# Side-chain swaps in an antibody Fv against ribosomal protein eL8

The target was eL8, an RNA-binding protein of the large ribosomal subunit. Its site was a patch of helices and loops that mixed charged and polar side chains with a few hydrophobic ones.

Target sequence: MSLIDFEVPKDVAEQTYNALEAITSAGNVRKGTNEATKAIERGLAKLVVIAEDVSPIEVVMHMPVLCNEKKVPVISVPSRQELGAAVGLEVSTAAIAVVDEGKGKKQIEDIVKKIKELSK

Starting antibody Fv: VH: EVKLEESGGGLVQPGGSMKLSCVASGFTFSKFWMNWVRQSPEKGLDWVAEIYGEELPGVTHYAESVKGRFTISRDDSKNSVYLQMNNLRPEDTGIYYCTPLETSLAYWGQGTLVTVSA VL: DVVMTQTPLSLPVSLGDQASISCRSSQSLLISSGGSLLHWFLQKPGQSPKLLIYKASNRASGVPERFSGSGSGTDFTLKISRVEAEDLGVYFCSQVKHQPPTFGGGTKLEIK

Folding the sequences together gives this model.
Amino acid sequence: MSLIDFEVPKDVAEQTYNALEAITSAGNVRKGTNEATKAIERGLAKLVVIAEDVSPIEVVMHMPVLCNEKKVPVISVPSRQELGAAVGLEVSTAAIAVVDEGKGKKQIEDIVKKIKELSK
Amino acid sequence: EVKLEESGGGLVQPGGSMKLSCVASGFTFSKFWMNWVRQSPEKGLDWVAEIYGEELPGVTHYAESVKGRFTISRDDSKNSVYLQMNNLRPEDTGIYYCTPLETSLAYWGQGTLVTVSA
Amino acid sequence: DVVMTQTPLSLPVSLGDQASISCRSSQSLLISSGGSLLHWFLQKPGQSPKLLIYKASNRASGVPERFSGSGSGTDFTLKISRVEAEDLGVYFCSQVKHQPPTFGGGTKLEIK
């Protein structure tokens, strides 16, 4: 069982971290599995990012399922520590949800486009 | 401002058991993913165990050398992390530190010495 | 596991000299935010490790300017521009990008 239905290229993961940094100061990012889950359920999430280095995978598997149900783009990235840092945290995080792209709208749209291409 | 204080070490014979404690202050402990790291002259610093923060409660991982013998746990109401060590071996000898190692707040306490010797 | 290789193992210096310590990782430690997830620690005799440099180049609070970190990806350097007596001890590098976290073997900075 895999977290995401496709392999995420290294450059796309890097683009994802960069896009998150671009929106942290002016956008709205929900940080952590509970907050991300709530954002998905409420229809607020525009992109969900999940860390691959969290195990067992079952502790986060509900989120891709929910994203598919709610038609929310979902992608994984290699590092929970890098994900936390990208969204301005002092701690690792397993998941985030972008609610408002702020100044990073173009970067987020590019990521969503890549997700669609990779999920064929 | 950040403080970590390890305790519970001492001398123990091979096959014995020991429980280490670490009390933290100066940060929101429940959010931090905590680690035990040990230091010996022969192996230097090596990672022992981790326990995830409140985001993913109850999730733990262990170095292969201690798997099945050591158990990490935490009590967020006491700002504490613990390491239960069973079936101790001489190679477990070292100074044990608790630390939120993966963050820019990579503080270490003074450590607690565990000596496993006949 | 990611192997961290420090050189030299022992670095004898005179006070006032420049010192340079190398750390190499078996895998890239790059992060997208423009740094690398590599930390440097100093352990003085009888003390616990203390953070000197985080994310390859950022000095921790209270660390003198004579300490600088550089490098990216797999190759990293810690420099001390003018060694003082309080700088003596063992220096460790640590990577925290890949599971499990791993450490270099240490470099002992000592007086000639």
């Amino acid at each position: 069982m895999s977290l995401i239905d496709f392999e995420v290229p290294k450059d796309v993961a890097e683009q994802t971290y960069n896009a998150l940094e671009a929106i942290t100061s002016a956008g709205n990012v929900r940080k952590g599995t509970n907050e991300a889950t709530k954002a998905i359920e409420r229809g607020l999430a525009k992109l969900v990012v999940i860390a691959e280095d969290v195990s067992p995978i079952e502790v986060v598997m509900h989120m891709p399922v929910l994203c598919n149900e709610k038609k929310v783009p979902v992608i994984s990235v290699p590092s929970r520590q890098e994900l936390g840092a990208a969204v301005g945290l002092e701690v690792s995080t397993a998941a985030i949800a972008v609610v408002d792209e702020g100044k990073g709208k173009k970067q987020i749209e590019d990521i969503v486009k890549k997700i669609k291409e990779l999920s064929k | 401002e950040v403080k970590l204080e390890e305790s519970g070490g001492g001398l123990v014979q091979p096959g014995g058991s020991m429980k280490l404690s670490c009390v933290a202050s100066g940060f929101t402990f429940s959010k931090f993913w905590m680690n035990w790291v040990r230091q010996s002259p022969e192996k230097g610093l090596d990672w022992v165990a981790e326990i995830y923060g409140e985001e993913l409660p109850g999730v733990t991982h262990y170095a292969e050398s201690v798997k099945g013998r050591f158990t990490i746990s935490r009590d967020d109401s006491k700002n504490s992390v613990y390491l239960q060590m069973n079936n101790l071996r001489p190679e477990d000898t070292g100074i044990y530190y608790c630390t939120p190692l993966e963050t820019s707040l990579a503080y270490w306490g003074q450590g607690t010495l565990v000596t496993v010797s006949a | 596991d990611v192997v961290m290789t420090q050189t030299p193992l022992s670095l004898p210096v005179s006070l006032g000299d420049q010192a340079s310590i190398s750390c190499r990782s078996s895998q890239s430690l790059l992060i997208s935010s423009g740094g690398s997830l590599l930390h440097w620690f100093l352990q003085k005799p009888g003390q616990s490790p203390k953070l000197l440099i985080y994310k390859a180049s950022n000095r921790a609070s209270g660390v003198p300017e004579r300490f600088s970190g550089s490098g990216s990806g797999t190759d990293f350097t810690l420099k001390i521009s003018r060694v003082e007596a309080e700088d003596l001890g063992v220096y460790f590098c640590s990577q925290v990008k890949h599971q499990p976290p791993t450490f270099g073997g240490g470099t002992k900075l000592e007086i000639k």

All structures and binding outcomes here came from computation, and none was measured. Antibody residues carry H: or L: for the heavy or light chain, while target residues have no prefix. Numbering is sequential along each chain.

In the starting model, H:Glu50, H:Trp33 and H:Tyr52 gathered around Arg80, and H:Glu55 hydrogen-bonded to Thr33 and the stretch from Thr93 to Ala95. The light chain met Glu14, Tyr17, Gln81 and Glu82.

## L:K97L

The L:K97L swap in CDR-L3 was predicted to improve binding. The lysine had only grazed Asp53. Leucine kept that faint contact and also brushed Ser79 and Glu82, while H:Phe32 gained contact with Glu90. Since the lysine made no salt bridge, a shorter, nonpolar side chain may have been easier to shield from water here. The swap was carried forward.

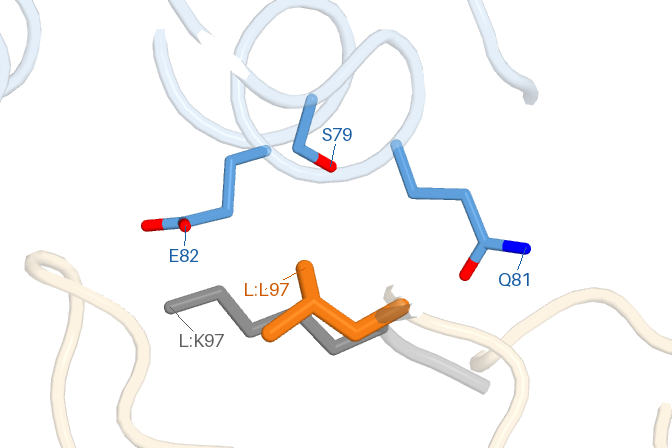
L:K97L near Ser79, Gln81 and Glu82, with the old side chain in gray, the new one in orange and target residues in blue. In every panel, a dashed line is a polar contact in that particular model; the text counts only contacts that most of the models share.

## H:T28D/L:I31V

With H:T28D/L:I31V added, the design came out ahead in the prediction. Neither threonine nor aspartate at H:28, in CDR-H1, held a lasting contact with the target. In CDR-L1, isoleucine had rested on Glu82, whereas the smaller valine lay against Pro78.

L:Lys55 now formed a salt bridge with Glu82, L:Leu30 reached Lys10 and H:Glu102 met Gln81. Hydrogen bonds from H:Tyr52 to Arg80 and from the L:Ser32 backbone to Glu82 disappeared, as did the H:Phe32 contact with Glu90. The smaller side chain may have let the light chain settle differently, but neither swap could be credited alone. Both were kept.

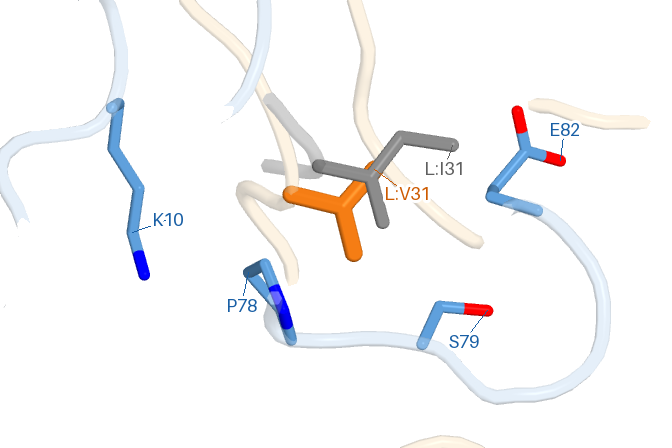
L:I31V with Lys10, Pro78, Ser79 and Glu82, the old binder laid onto the new pose.

## H:L56F

Introducing H:L56F in CDR-H2 was predicted to impair binding severely. Leucine had nestled against Thr33 and Val59, but with phenylalanine the complex could not be modelled reliably. A rigid ring was probably too bulky for the space that suited the branched leucine, so leucine stayed.

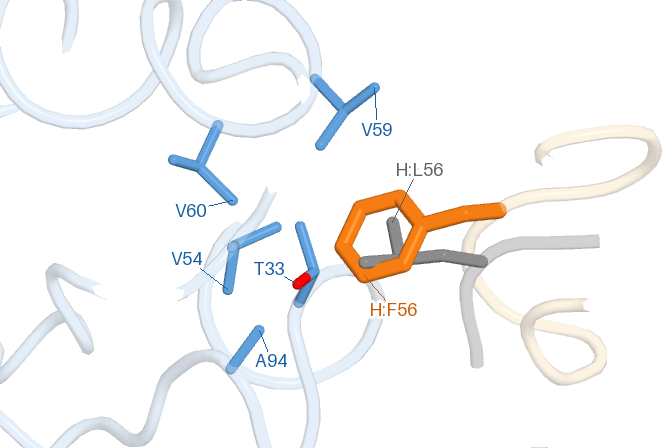
H:L56F among Thr33, Val54, Val59, Val60 and Ala94.

## L:N58E

The L:N58E variant fell far behind the best design so far in the prediction. Neither side chain at this CDR-L2 position engaged the target consistently. Elsewhere, L:Leu30 left Lys10 and L:Leu97 left Pro78 and Ser79, contacts it held in the best design so far, although H:Glu55 gained a hydrogen bond to the Ala95 backbone. Added negative charge might have been unwelcome facing an acidic patch, but no direct contact explained the loss. The swap was dropped.

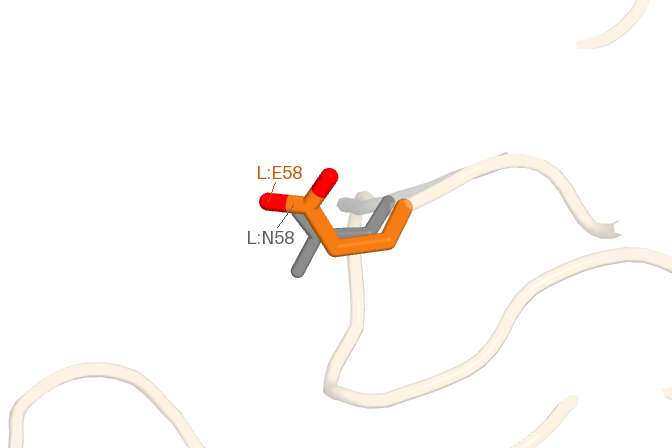
L:N58E, the old binder laid onto the new pose, with no target residue close enough to draw.

## H:E102M

Predicted binding was much worse with H:E102M in CDR-H3. Glutamate had lain against Gln81 and hydrogen-bonded to both the backbone and the side chain of Ser92. The methionine variant yielded no trustworthy arrangement of the complex. Methionine offers similar reach without a carboxylate, which suggested that the polar tip mattered. Glutamate was retained.

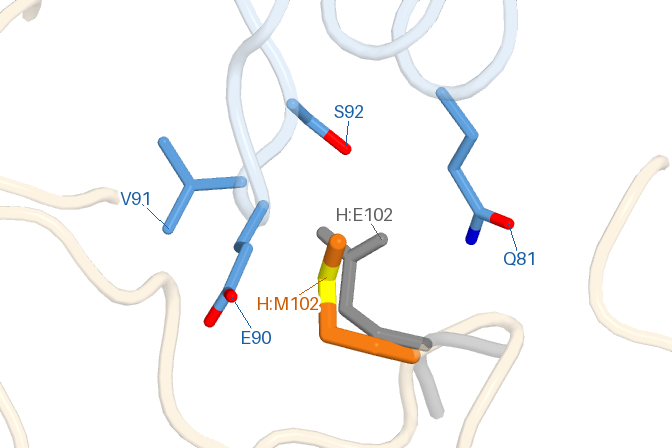
H:E102M beside Gln81, Glu90, Val91 and Ser92.

## L:S32Q

The L:S32Q swap in CDR-L1 was also predicted to bind far worse. Serine had sat against Glu14 on a target helix, and with glutamine the antibody's placement became uncertain. The longer side chain may have found too little room against the helix. It was not adopted.

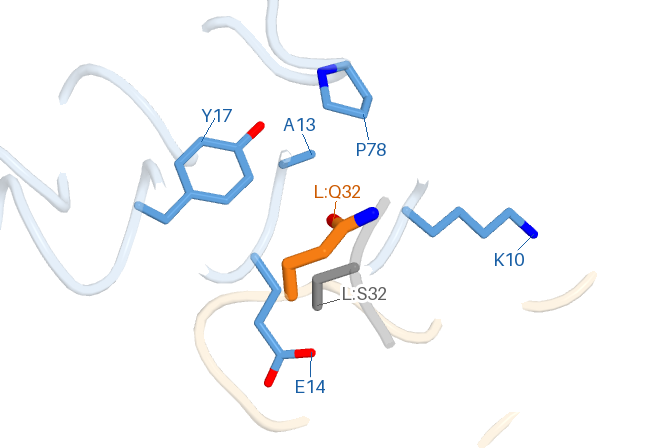
L:S32Q near Lys10, Ala13, Glu14, Tyr17 and Pro78.

## H:E102N

With H:E102N, the design came out behind in the prediction. Asparagine hydrogen-bonded to the Glu90 backbone in place of glutamate's contacts with Ser92 and Gln81. H:Ser104 meanwhile lost its hold on Glu90, and L:Leu30 left Lys10. Taken with methionine, this suggested that the position needed both length and a strong hydrogen-bond acceptor. Glutamate remained.

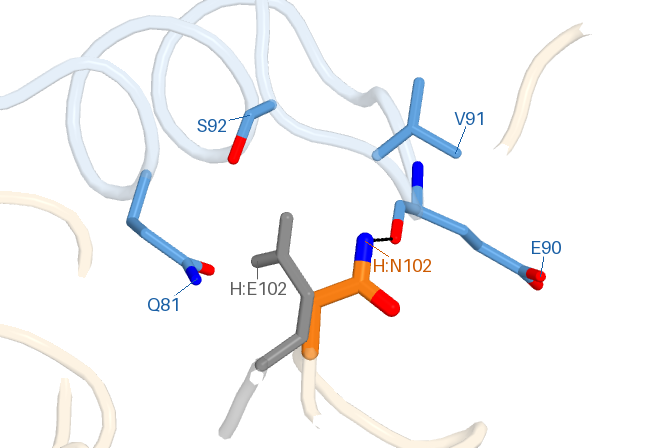
H:E102N beside Gln81, Glu90, Val91 and Ser92.

## H:L101M

The H:L101M swap in CDR-H3 was predicted to impair binding. Both residues hydrogen-bonded to Gln81 through their own backbone, so the direct contact did not explain the difference. L:Leu30 and L:Leu97, however, lost their packing on the target. Branched leucine may have supported the surrounding loops better than flexible methionine, and it was left in place.

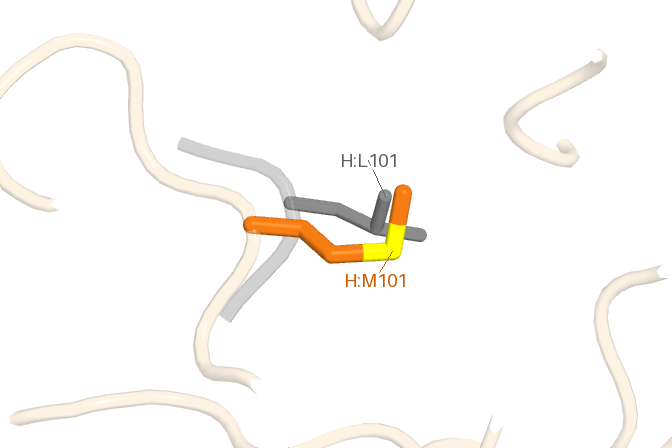
H:L101M, with no target residue close enough to draw.

## H:T103S

The H:T103S variant was predicted to bind worse than the best design so far. Threonine had lightly touched Gln81, whereas serine grazed Glu90. H:Leu105 moved against Glu90, but H:Ser104 lost its packing and hydrogen bond there, and L:Leu30 left Lys10. Threonine's methyl group may have helped hold CDR-H3 in shape. The swap was discarded.

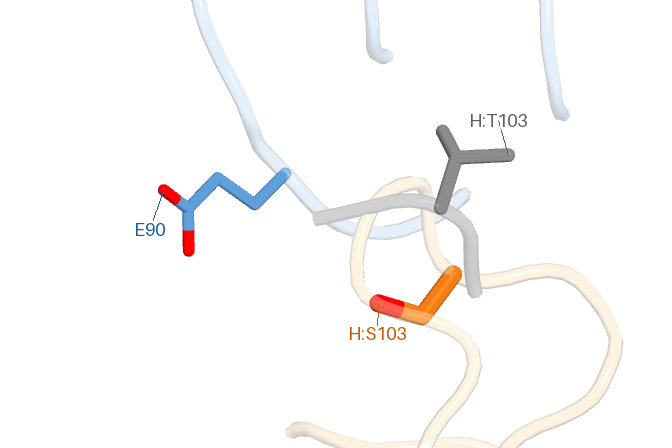
H:T103S near Glu90, the old binder laid onto the new pose.

## L:S32A

Making L:S32A put the design far behind in the prediction. Alanine kept serine's contact with Glu14 and added Tyr17, yet contacts with Lys10, Pro78 and Gln81 were lost elsewhere. Since glutamine had also fared badly, the position seemed to favor a residue both small and polar. Serine had no steady hydrogen bond to the target in the best design so far, so the contacts left its advantage partly unexplained. Serine stayed.

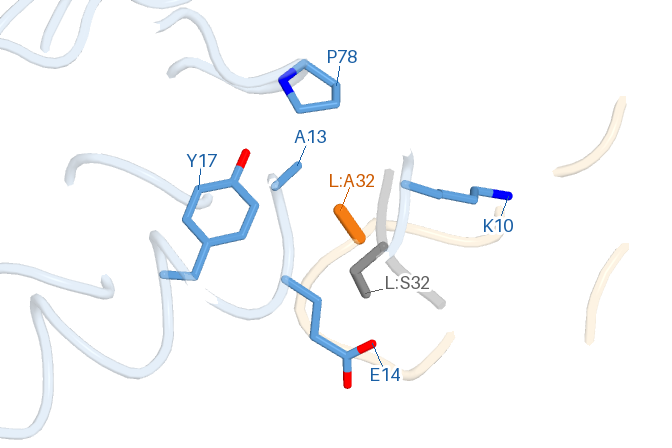
L:S32A near Lys10, Ala13, Glu14, Tyr17 and Pro78.

## H:E50Q/L:V31L

The paired swaps H:E50Q/L:V31L were predicted to bind worse. In CDR-H2, glutamate's salt bridge with Arg80 gave way to a glancing contact from neutral glutamine. Leucine at L:31 rested on Glu82 instead of Pro78. H:Glu102 took up a salt bridge with Arg80 but lost its bond to the Ser92 backbone, and H:Leu101 lost its bond to Gln81. Removing Arg80's original partner was a plausible cause, though the two swaps were not separated. Neither was kept.

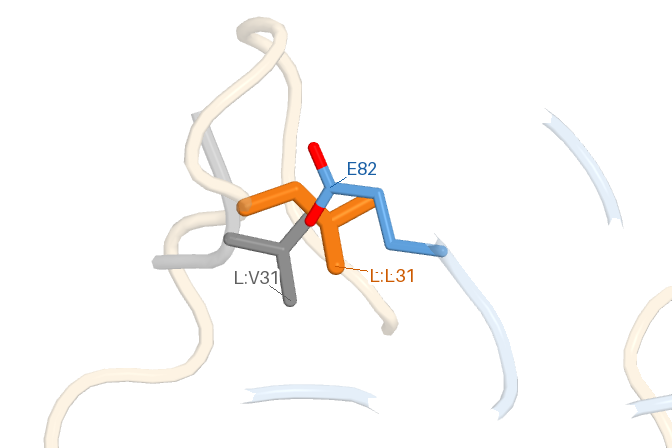
L:V31L beside Glu82, the old binder laid onto the new pose.

## H:L56Y

A large drop in predicted binding followed H:L56Y. Where leucine had fitted against Thr33 and Val59, tyrosine left the complex without a dependable model. As with phenylalanine, the ring seemed the likely obstacle, and a hydroxyl offered no rescue. Leucine was retained.

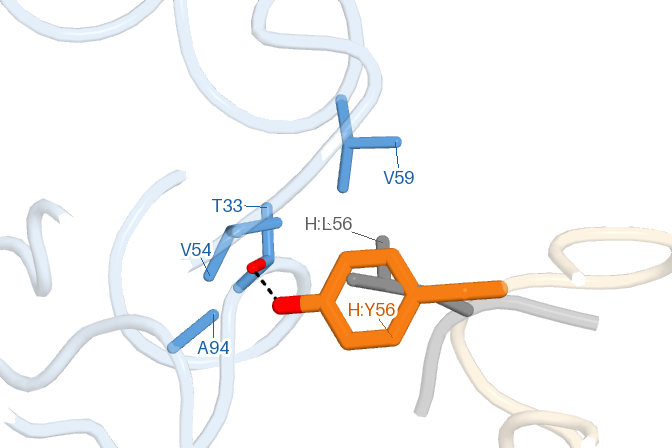
H:L56Y among Thr33, Val54, Val59 and Ala94.

## H:L105F

The H:L105F swap in CDR-H3 was predicted to improve binding. Leucine had made no persistent contact with the target, and phenylalanine only skimmed Glu90. Nearby, H:Phe32 regained Glu90, and H:Glu102 added packing against Val91 and Ser92. The ring may have acted indirectly, bracing CDR-H3 against this target loop. This variant became the best design so far.

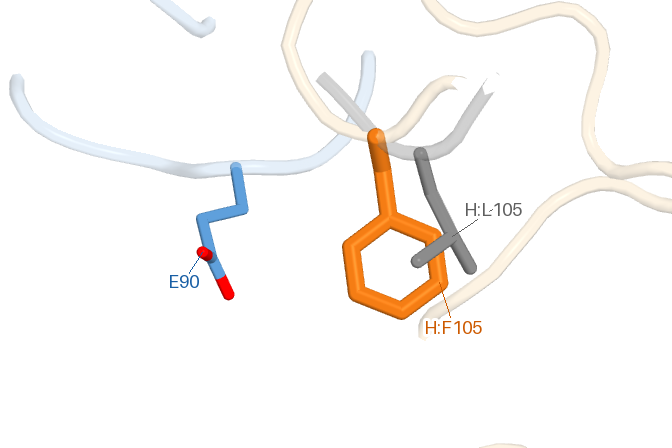
H:L105F near Glu90.

## H:L56F with H:Phe105 present

On this updated background, H:L56F again came out far behind in the prediction. Leucine had still been seated on Thr33 and Val59, and phenylalanine again gave no credible placement. The apparent size limit had survived the change in CDR-H3, and the swap was rejected.

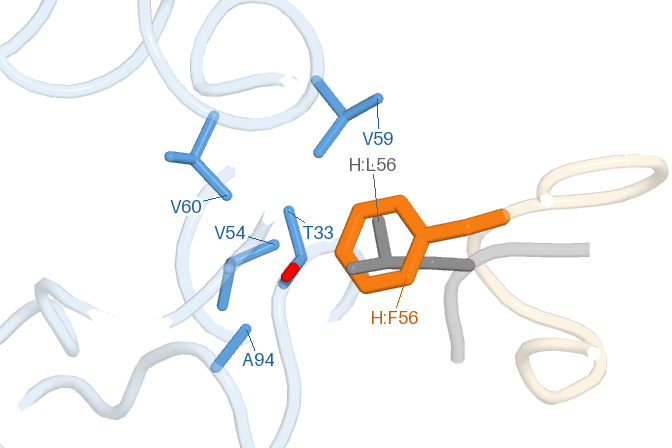
H:L56F among Thr33, Val54, Val59, Val60 and Ala94.

## L:S33D

The L:S33D swap in CDR-L1 was predicted to impair binding greatly. Serine had packed against Lys10 and Asp11, made a backbone-to-backbone hydrogen bond with Lys10, and bonded to Glu14 through both backbone and side chain. Aspartate kept none of this, and heavy-chain packing on Gln81, Glu90 and Ser92 also slipped. It could not replace serine's hydroxyl as a donor and was probably repelled by Asp11 and Glu14. Serine was kept.

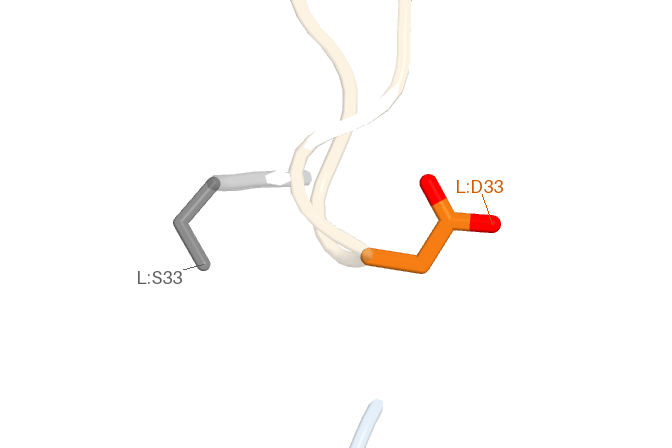
L:S33D, the old binder laid onto the new pose, with no target residue close enough to draw.

## The resulting design and what eL8 favored

The best design overall combined H:T28D/H:L105F/L:I31V/L:K97L. It was predicted to bind far better than the start, with a confidently modelled interface.

Final antibody Fv: VH: EVKLEESGGGLVQPGGSMKLSCVASGFDFSKFWMNWVRQSPEKGLDWVAEIYGEELPGVTHYAESVKGRFTISRDDSKNSVYLQMNNLRPEDTGIYYCTPLETSFAYWGQGTLVTVSA VL: DVVMTQTPLSLPVSLGDQASISCRSSQSLLVSSGGSLLHWFLQKPGQSPKLLIYKASNRASGVPERFSGSGSGTDFTLKISRVEAEDLGVYFCSQVLHQPPTFGGGTKLEIK

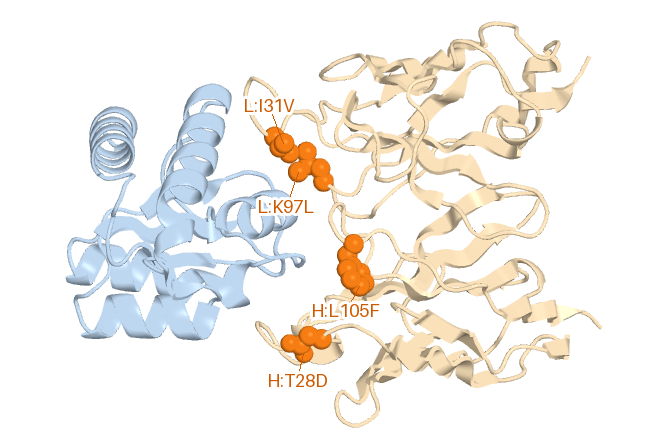
The whole final complex, with the target in pale blue, the binder in pale orange and side chains that differ from the start as orange spheres.

On the heavy chain, the predictions favored a long carboxylate at H:102 for Ser92 and a branched aliphatic residue at H:56 for Thr33 and Val59. They preferred leucine, threonine and phenylalanine at H:101, H:103 and H:105, perhaps for loop support. The H:Glu50 salt bridge with Arg80 appeared worth keeping, though it was never tested alone. H:Trp33, H:Tyr52, H:Glu55 and H:His61 also carried the modelled interface but were not varied.

On the light chain, they favored small, polar serines at L:32 and L:33 against the Lys10–Glu14 helix, and leucine at L:97 beside Pro78 and Ser79. Valine at L:31 shared that surface, although its contribution was not isolated, and L:Lys55 paired with Glu82. The predictions argued against aromatic rings at H:56, loss of the carboxylate at H:102, a longer or nonpolar residue at L:32, and negative charge at L:33 or L:58.